# A nanobody against a winged helix-turn-helix regulator

The binder covers a mostly helical surface on a winged helix-turn-helix transcriptional regulator from Rhodobacterales. At one end, a helix runs into a loop, displaying aromatic and acidic side chains. Further along, other helices offer a mixture of polar and hydrophobic groups.

Target sequence: MKQDQKPRPRQLTSFVTFRLARLQASLNAQATAILKANSGLSLVEWRILQTLEWFEFNTLKQLSDVTEIDKGQLSRKIAAMVDKGLLEQTPDDLDKRVQHLNLTQRARDICAKAVPIMQARQDHLLKDVSKDDLEEFYKVIAKLEAASKTREIP

Starting nanobody: QVQLVESGGGPVEAGGSLRLSCAASGRTDRPYLMAWFRQAPGKEREFLSVLSARGSRTSIADSVKGRFTMSRDPAKITVYLQMNGLKPEDTAVYYCAAVGYSEGIDIFNKYDYDDWGQGTQVTVSS

Predicted starting complex, target first:
Amino acid sequence: MKQDQKPRPRQLTSFVTFRLARLQASLNAQATAILKANSGLSLVEWRILQTLEWFEFNTLKQLSDVTEIDKGQLSRKIAAMVDKGLLEQTPDDLDKRVQHLNLTQRARDICAKAVPIMQARQDHLLKDVSKDDLEEFYKVIAKLEAASKTREIP
Amino acid sequence: QVQLVESGGGPVEAGGSLRLSCAASGRTDRPYLMAWFRQAPGKEREFLSVLSARGSRTSIADSVKGRFTMSRDPAKITVYLQMNGLKPEDTAVYYCAAVGYSEGIDIFNKYDYDDWGQGTQVTVSS
């Protein structure tokens, strides 16, 4: 518990951005464990598969443009997922240098079984969070998102 | 950055059908998802249906599964919600929503959607 003293934003660990990073790391660790135990997928594999399935990105470039993963690292992860039978690549009809990415049926089946498990994880995360608190939390998130778009601080 | 306009709402008798339309316009260089939500009087906005970016997959909320179908006009940037077997409990304002990719997105969560239409009222009489 913090003492009733003047706020000191100079301590990086008290910054909201630092707390969000710690929370994100904890949430990622939980998702990783649940996915491994119930699907055999890594968190990155799960995110790539869900992204391809719903947003229907179908090239390495498209996927690279929307993820935090650099193109070289992403290429290696995709190749590994092809080797594991999760993805397949086919040449584009018009430009054979372009490879299209598709989920295999095995990947679709794995994801279909994992979705309800990941939804149950979401329910567990929120079980002690009231609807009012959750709505206020999303309002705060929206304010932070808006504030973060400013590139210059007066 | 996507402008959404819903249409097709109105009064309907119980057991009847309505087809809602949502026309999308505006600039985007990225695939986006379109979804339907509704908000009944005194209740929170709830997820109904989402269509994958190119229209090959849909998800429908259990509460309306078998009665509601989401589809897309391949010739236009328009999505539809076909509502059959309407009940008085389906009375609500129906909203079209759109979202582009972001990491960790929850496509079932209203708070993750960036763009919203103004809504269209559906009133089901008994």

All structures and binding outcomes here come from computation, and none has been measured. Numbering is sequential along each chain, with no antibody scheme. Each candidate makes swaps in the binder and is compared with the working design, the best so far.

## CDR3 across the target's helices

My guess from the modelling is that Y101I/I107V weakens binding greatly. The binder's Y101 lies against target T51, F55, F57 and V66, and its I107 against target W54. The candidate has no reliable pose, so there are no new contacts to read. Both side chains shrink, and isoleucine probably cannot span the patch that the tyrosine ring covers.

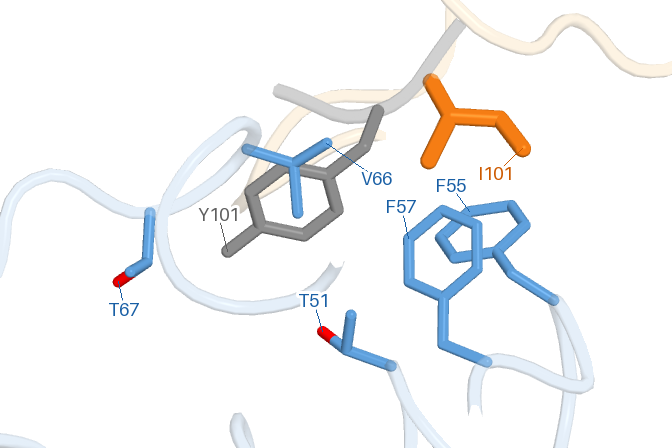
Y101I beside target T51, F55, F57 and V66, with the old side chain gray, the new one orange and target residues blue. These views use one predicted model apiece and draw its polar contacts as dashes; the discussion ignores those that don't recur across predictions.

For N109F/K110E, the predicted verdict is stronger binding. Binder N109 gives up a hydrogen bond to target Y138, and the phenylalanine settles against Q122 and L126. K110 had no lasting contact, while the glutamate just reaches target K131. Binder F108 also gains contact with target V115 and Q119. More buried surface and a better charge match could both contribute. Both swaps enter the working design.

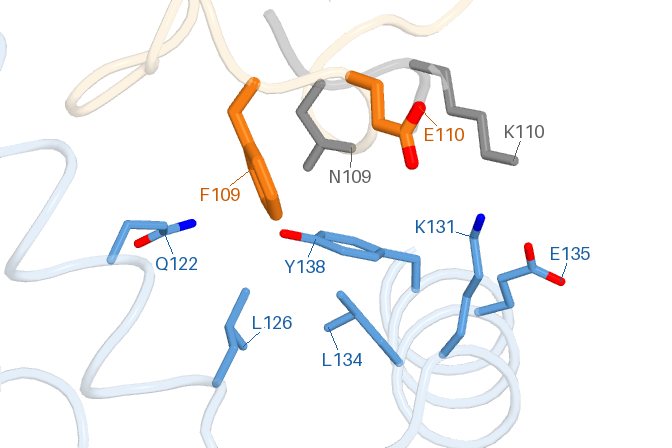
N109F/K110E among target Q122, L126, K131 and Y138.

Given S56R/D106I/F108N, the model expects diminished binding. Binder S56 loses its hydrogen bond to target E56, which the arginine only grazes, despite its opposite charge. Binder position 106 trades a faint contact with target Q122 for faint ones with W46 and R121. N108 gives up the ring's packing on target V115 and Q119 and merely brushes Q122. Binder Y111 also leaves target Y138, so the interface seems to loosen in several places. The working design stays.

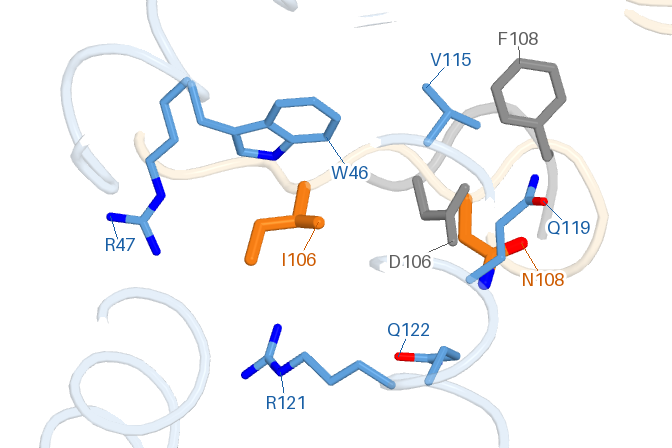
F108N and D106I near target W46, V115, Q119, R121 and Q122.

V99A/D106I is expected to leave binding about as it is. Binder position 99 only skims target F55 with either side chain, and I106 loses the aspartate's slight contact with target Q122. Neither position appears to carry much here, and the pair is not kept.

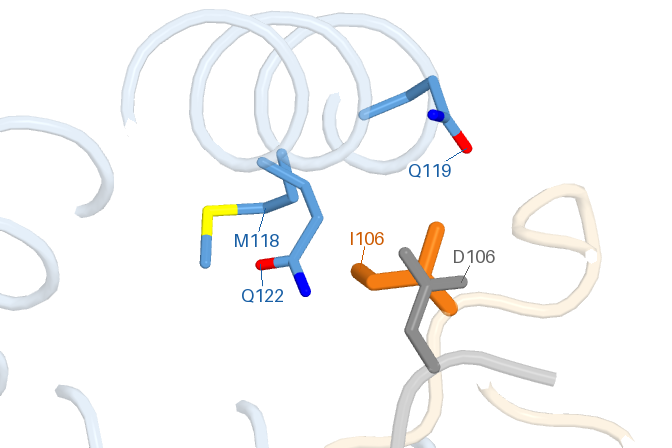
D106I near target M118, Q119 and Q122.

## The CDR loops from F57 to Y138 of the target

Introduced into the binder, G55Y/G100S/Y111H gives a severely compromised predicted affinity. The binder's two glycines sit lightly against target E56 and F55, respectively, and its Y111 rests on target L134, E135 and Y138. No trustworthy pose emerges. Replacing glycines may strain the loops, and histidine offers less hydrophobic surface than tyrosine, but these effects cannot be separated.

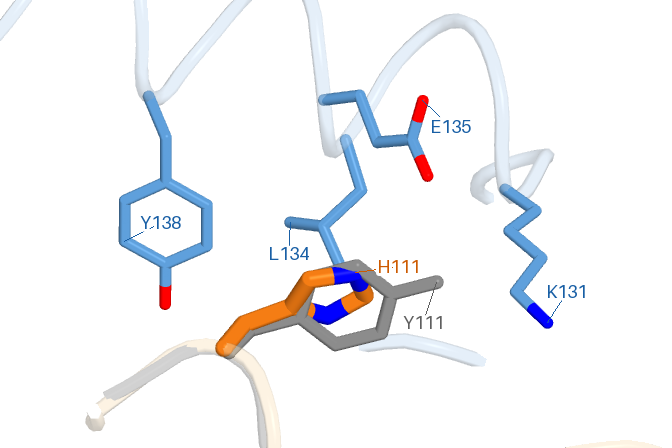
Y111H, laid onto the earlier design's pose, beside target L134, E135 and Y138.

Modelled with the target, P31L/F108M seems a much weaker binder. Binder P31 normally meets target F57, and F108 meets V115 and Q119, but the model cannot place this variant with confidence. Both replacements remain hydrophobic while adding flexibility. Losing the proline's hold on the shape of CDR1 is one possible cause.

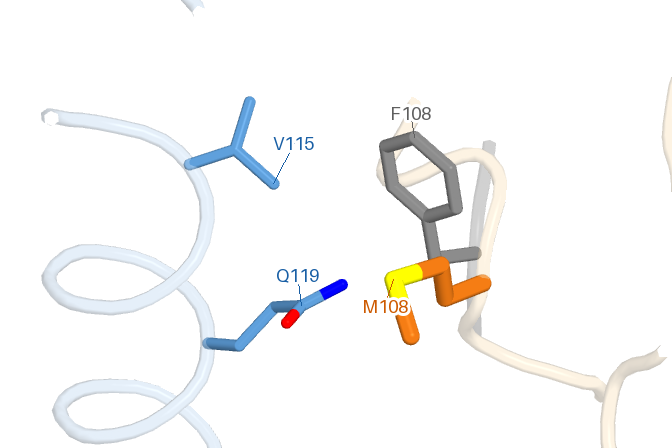
F108M, laid onto the earlier design's pose, beside target V115 and Q119.

I would predict that S52R/T58I/Y111F weakens binding sharply. Binder S52 tucks against target W54 and hydrogen-bonds to E56, T58 is marginal to W54, and Y111 covers target L134, E135 and Y138. Again there is no dependable pose. I suspect that arginine is too large for the serine's niche, although the loss of the tyrosine hydroxyl may matter too.

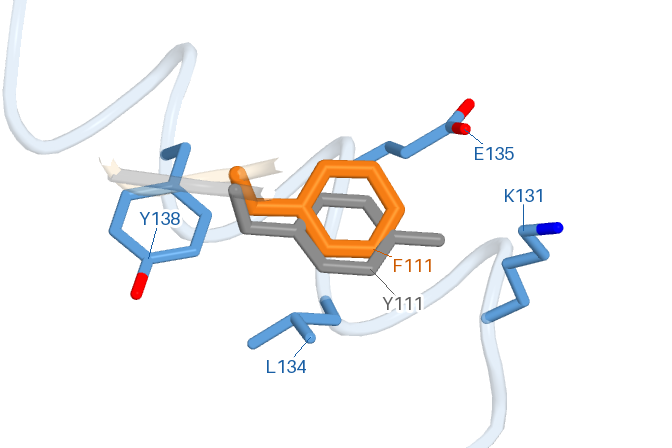
Y111F, laid onto the earlier design's pose, beside target L134, E135 and Y138.

## Around target W54, F55 and E56

R54N/S59R/G100R is computed to destabilize binding. Binder N54 still touches target E56 but lacks the hydrogen bonds that R54 made to it. R59 keeps the serine's contact with target W54 and adds V115, while position 100 stays peripheral to target F55. Binder S52 and A53 also lose their hydrogen bonds to E56. The added packing apparently fails to repay the loss of that network, and the swaps are dropped.

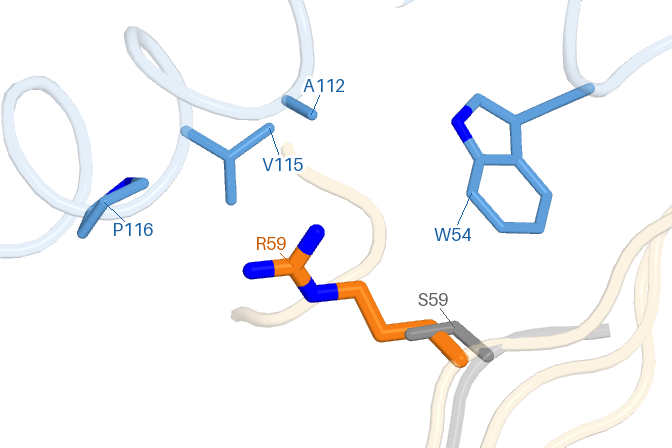
S59R beside target W54 and V115.

With L33E/F108L, the model expects greatly diminished binding. Binder L33 lies on target W54 and F55, and F108 on V115 and Q119; the variant finds no convincing pose. A carboxylate buried against two aromatic rings would shed water without gaining a charged partner, which makes L33E the likelier culprit.

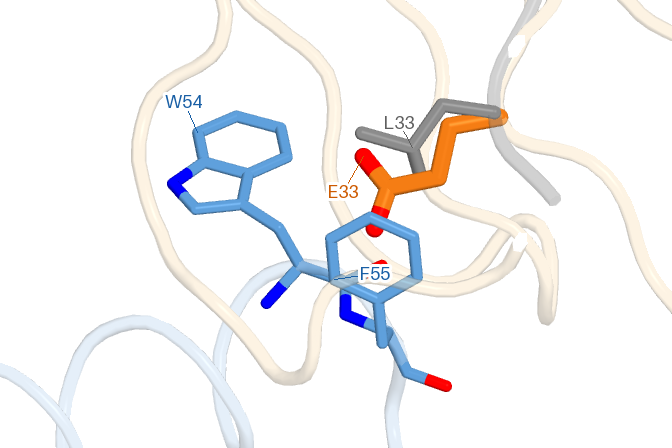
L33E, laid onto the earlier design's pose, beside target W54 and F55.

A53R/V99A is expected to improve binding. Binder R53 keeps the alanine's backbone hydrogen bonds to target W54 and E56 and its packing on F55. It adds hydrogen bonds to the backbone of F55 and E56 and reaches F57, although binder R54 loses its bond to the E56 backbone. A99 remains marginal to target F55. Arginine suits an exposed backbone because it can donate hydrogen bonds while laying its long stem against nearby rings, so I infer that it drives the gain. Both swaps are carried forward.

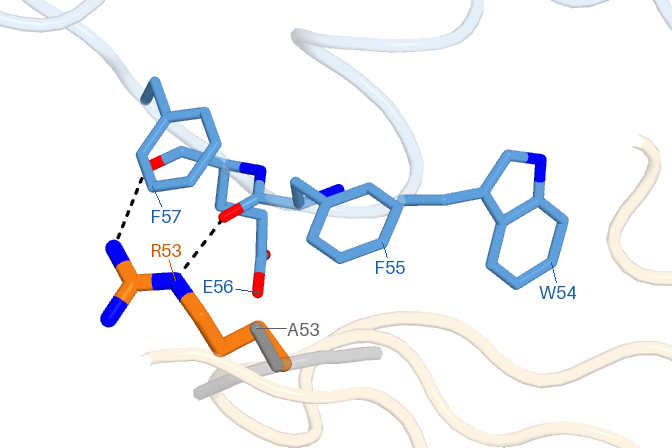
A53R against target W54, F55, E56 and F57.

Introducing R53A/I107L lowers the predicted affinity. Returning to alanine removes the extra hydrogen bonds to the target backbone and the contact with F57, while binder L107 meets target W54 just as isoleucine did. This supports a role for the arginine without isolating it. The working design keeps R53.

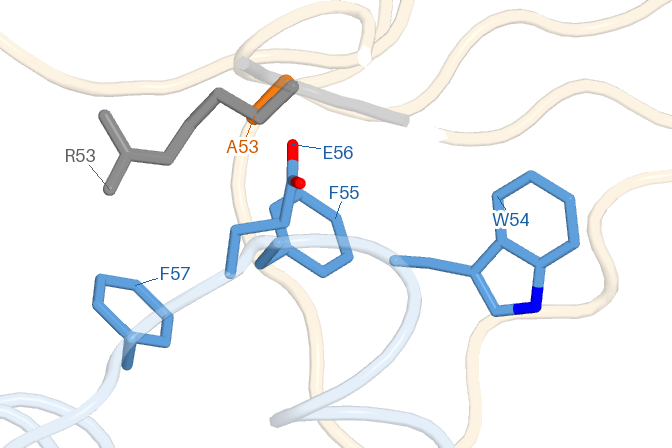
R53A against target W54, F55, E56 and F57.

## The aromatic patch and the neighboring helices

The L33V/Y111R variant, as modelled, seems a weaker binder. Binder V33 still contacts target W54 and F55, as leucine did. R111, however, only brushes target L134, E135 and Y138, where the tyrosine lay snugly. A possible charge pairing with E135 seems a poor substitute for the ring, and neither swap is kept.

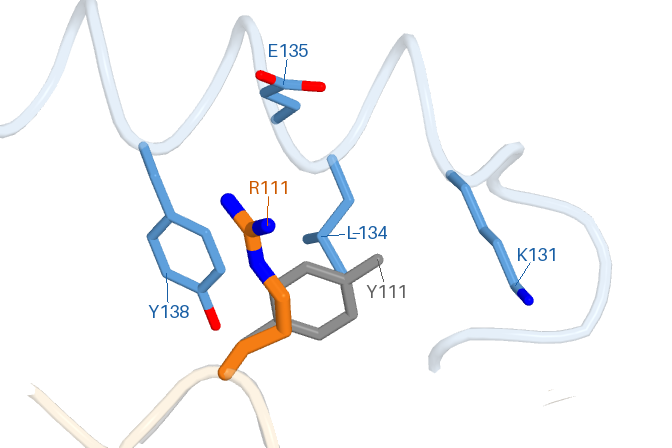
Y111R beside target L134, E135 and Y138.

My expectation is that R53A/S56R/F108N weakens binding. Binder position 53 again loses its extra hydrogen bonds and its reach to target F57. R56 lies against target E56 without the serine's hydrogen bond, and N108 leaves target V115, keeping only a trace of contact with Q119. Binder Y111 gains a hydrogen bond to target E135 and R54 regains one to E56, but these apparently do not compensate. The working design is unchanged.

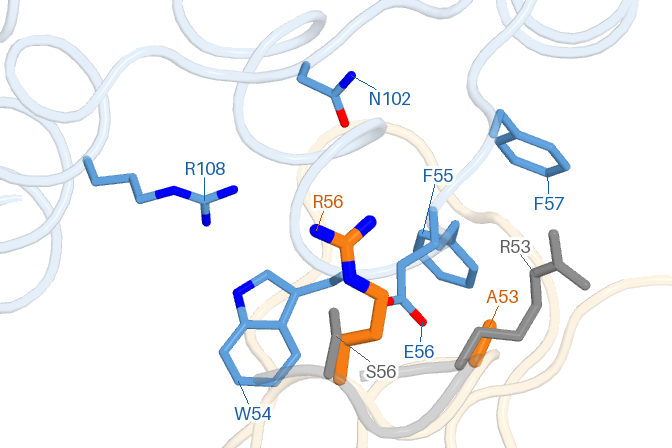
R53A and S56R near target W54, F55, E56 and F57.

For D106I/I107L/F108N, the computed verdict is stronger binding. Binder I106 now nestles against target M118, Q119 and Q122, where the aspartate only grazed Q122. L107 stays on target W54, and N108 holds Q119 while releasing V115. Binder Y101 and Y111 gain hydrogen bonds to target T51 and E135, respectively. Each of these swaps has appeared in a weaker candidate, so the benefit seems to depend on context: together they may reseat CDR3 so that the isoleucine reaches the helix. All three join the working design.

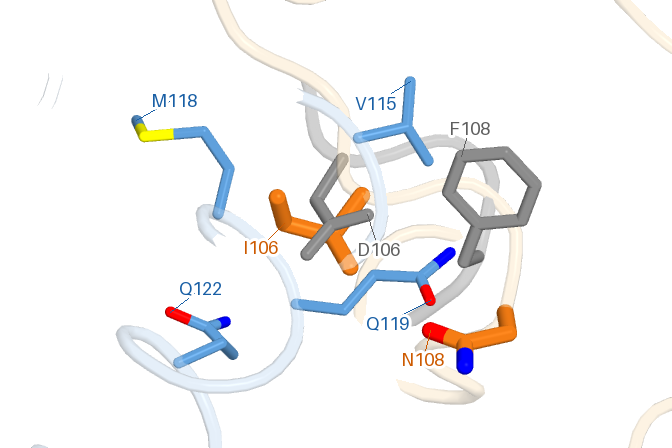
D106I and F108N against target V115, M118, Q119 and Q122.

Given Y101E/G104A, the model expects far weaker binding. Binder Y101 hydrogen-bonds to target T51 and covers F55, F57 and V66, while G104 has no persistent contact. The candidate yields no credible pose. Glutamate would put a charge into a largely hydrophobic site and, like isoleucine earlier, removes the ring. The alanine could also disturb the loop. Both swaps are discarded.

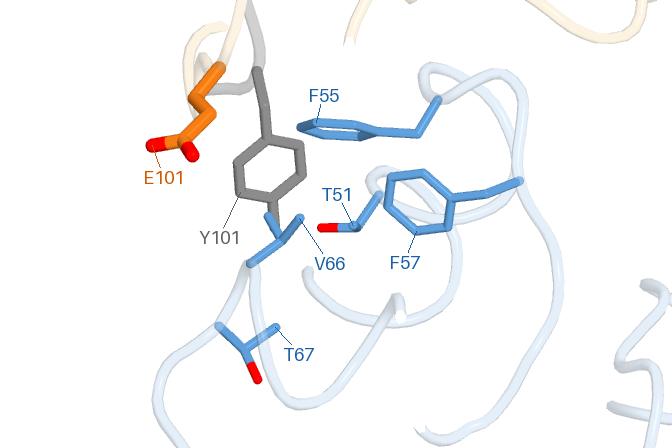
Y101E beside target T51, F55, F57 and V66.

## What the target wants

The best design carries A53R/V99A/D106I/I107L/F108N/N109F/K110E. It is predicted to bind far better than the starting nanobody, with a confidently modelled interface.

Final sequence: QVQLVESGGGPVEAGGSLRLSCAASGRTDRPYLMAWFRQAPGKEREFLSVLSRRGSRTSIADSVKGRFTMSRDPAKITVYLQMNGLKPEDTAVYYCAAAGYSEGIILNFEYDYDDWGQGTQVTVSS

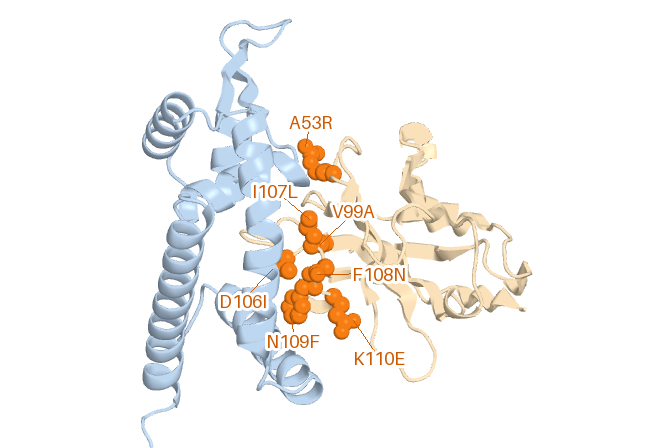
The whole final complex, with the target pale blue, the binder pale orange and side chains that differ from the start as orange spheres.

The predictions favor hydrophobic cover for target W54, F55 and F57, supplied by binder P31, L33, V50, Y101, I105 and L107. Around target E56 they favor a hydrogen-bond network, with small serines at binder positions 52 and 56 and arginines at 53 and 54.

Along the helices, they favor binder F109 against target Q122, L126 and L134, and Y111 against L134, E135 and Y138. Binder I106 suits the surface around target M118 when accompanied by L107 and N108. Complementary charges complete the interface: binder E44 and E110 pair with target K131, E103 with target R47, and R57 with target E53.

The predictions disfavor acids against the aromatic patch, replacement of binder Y101 or Y111, and arginine in place of the CDR2 serines. Because every candidate combines swaps, these preferences for single positions remain inferences.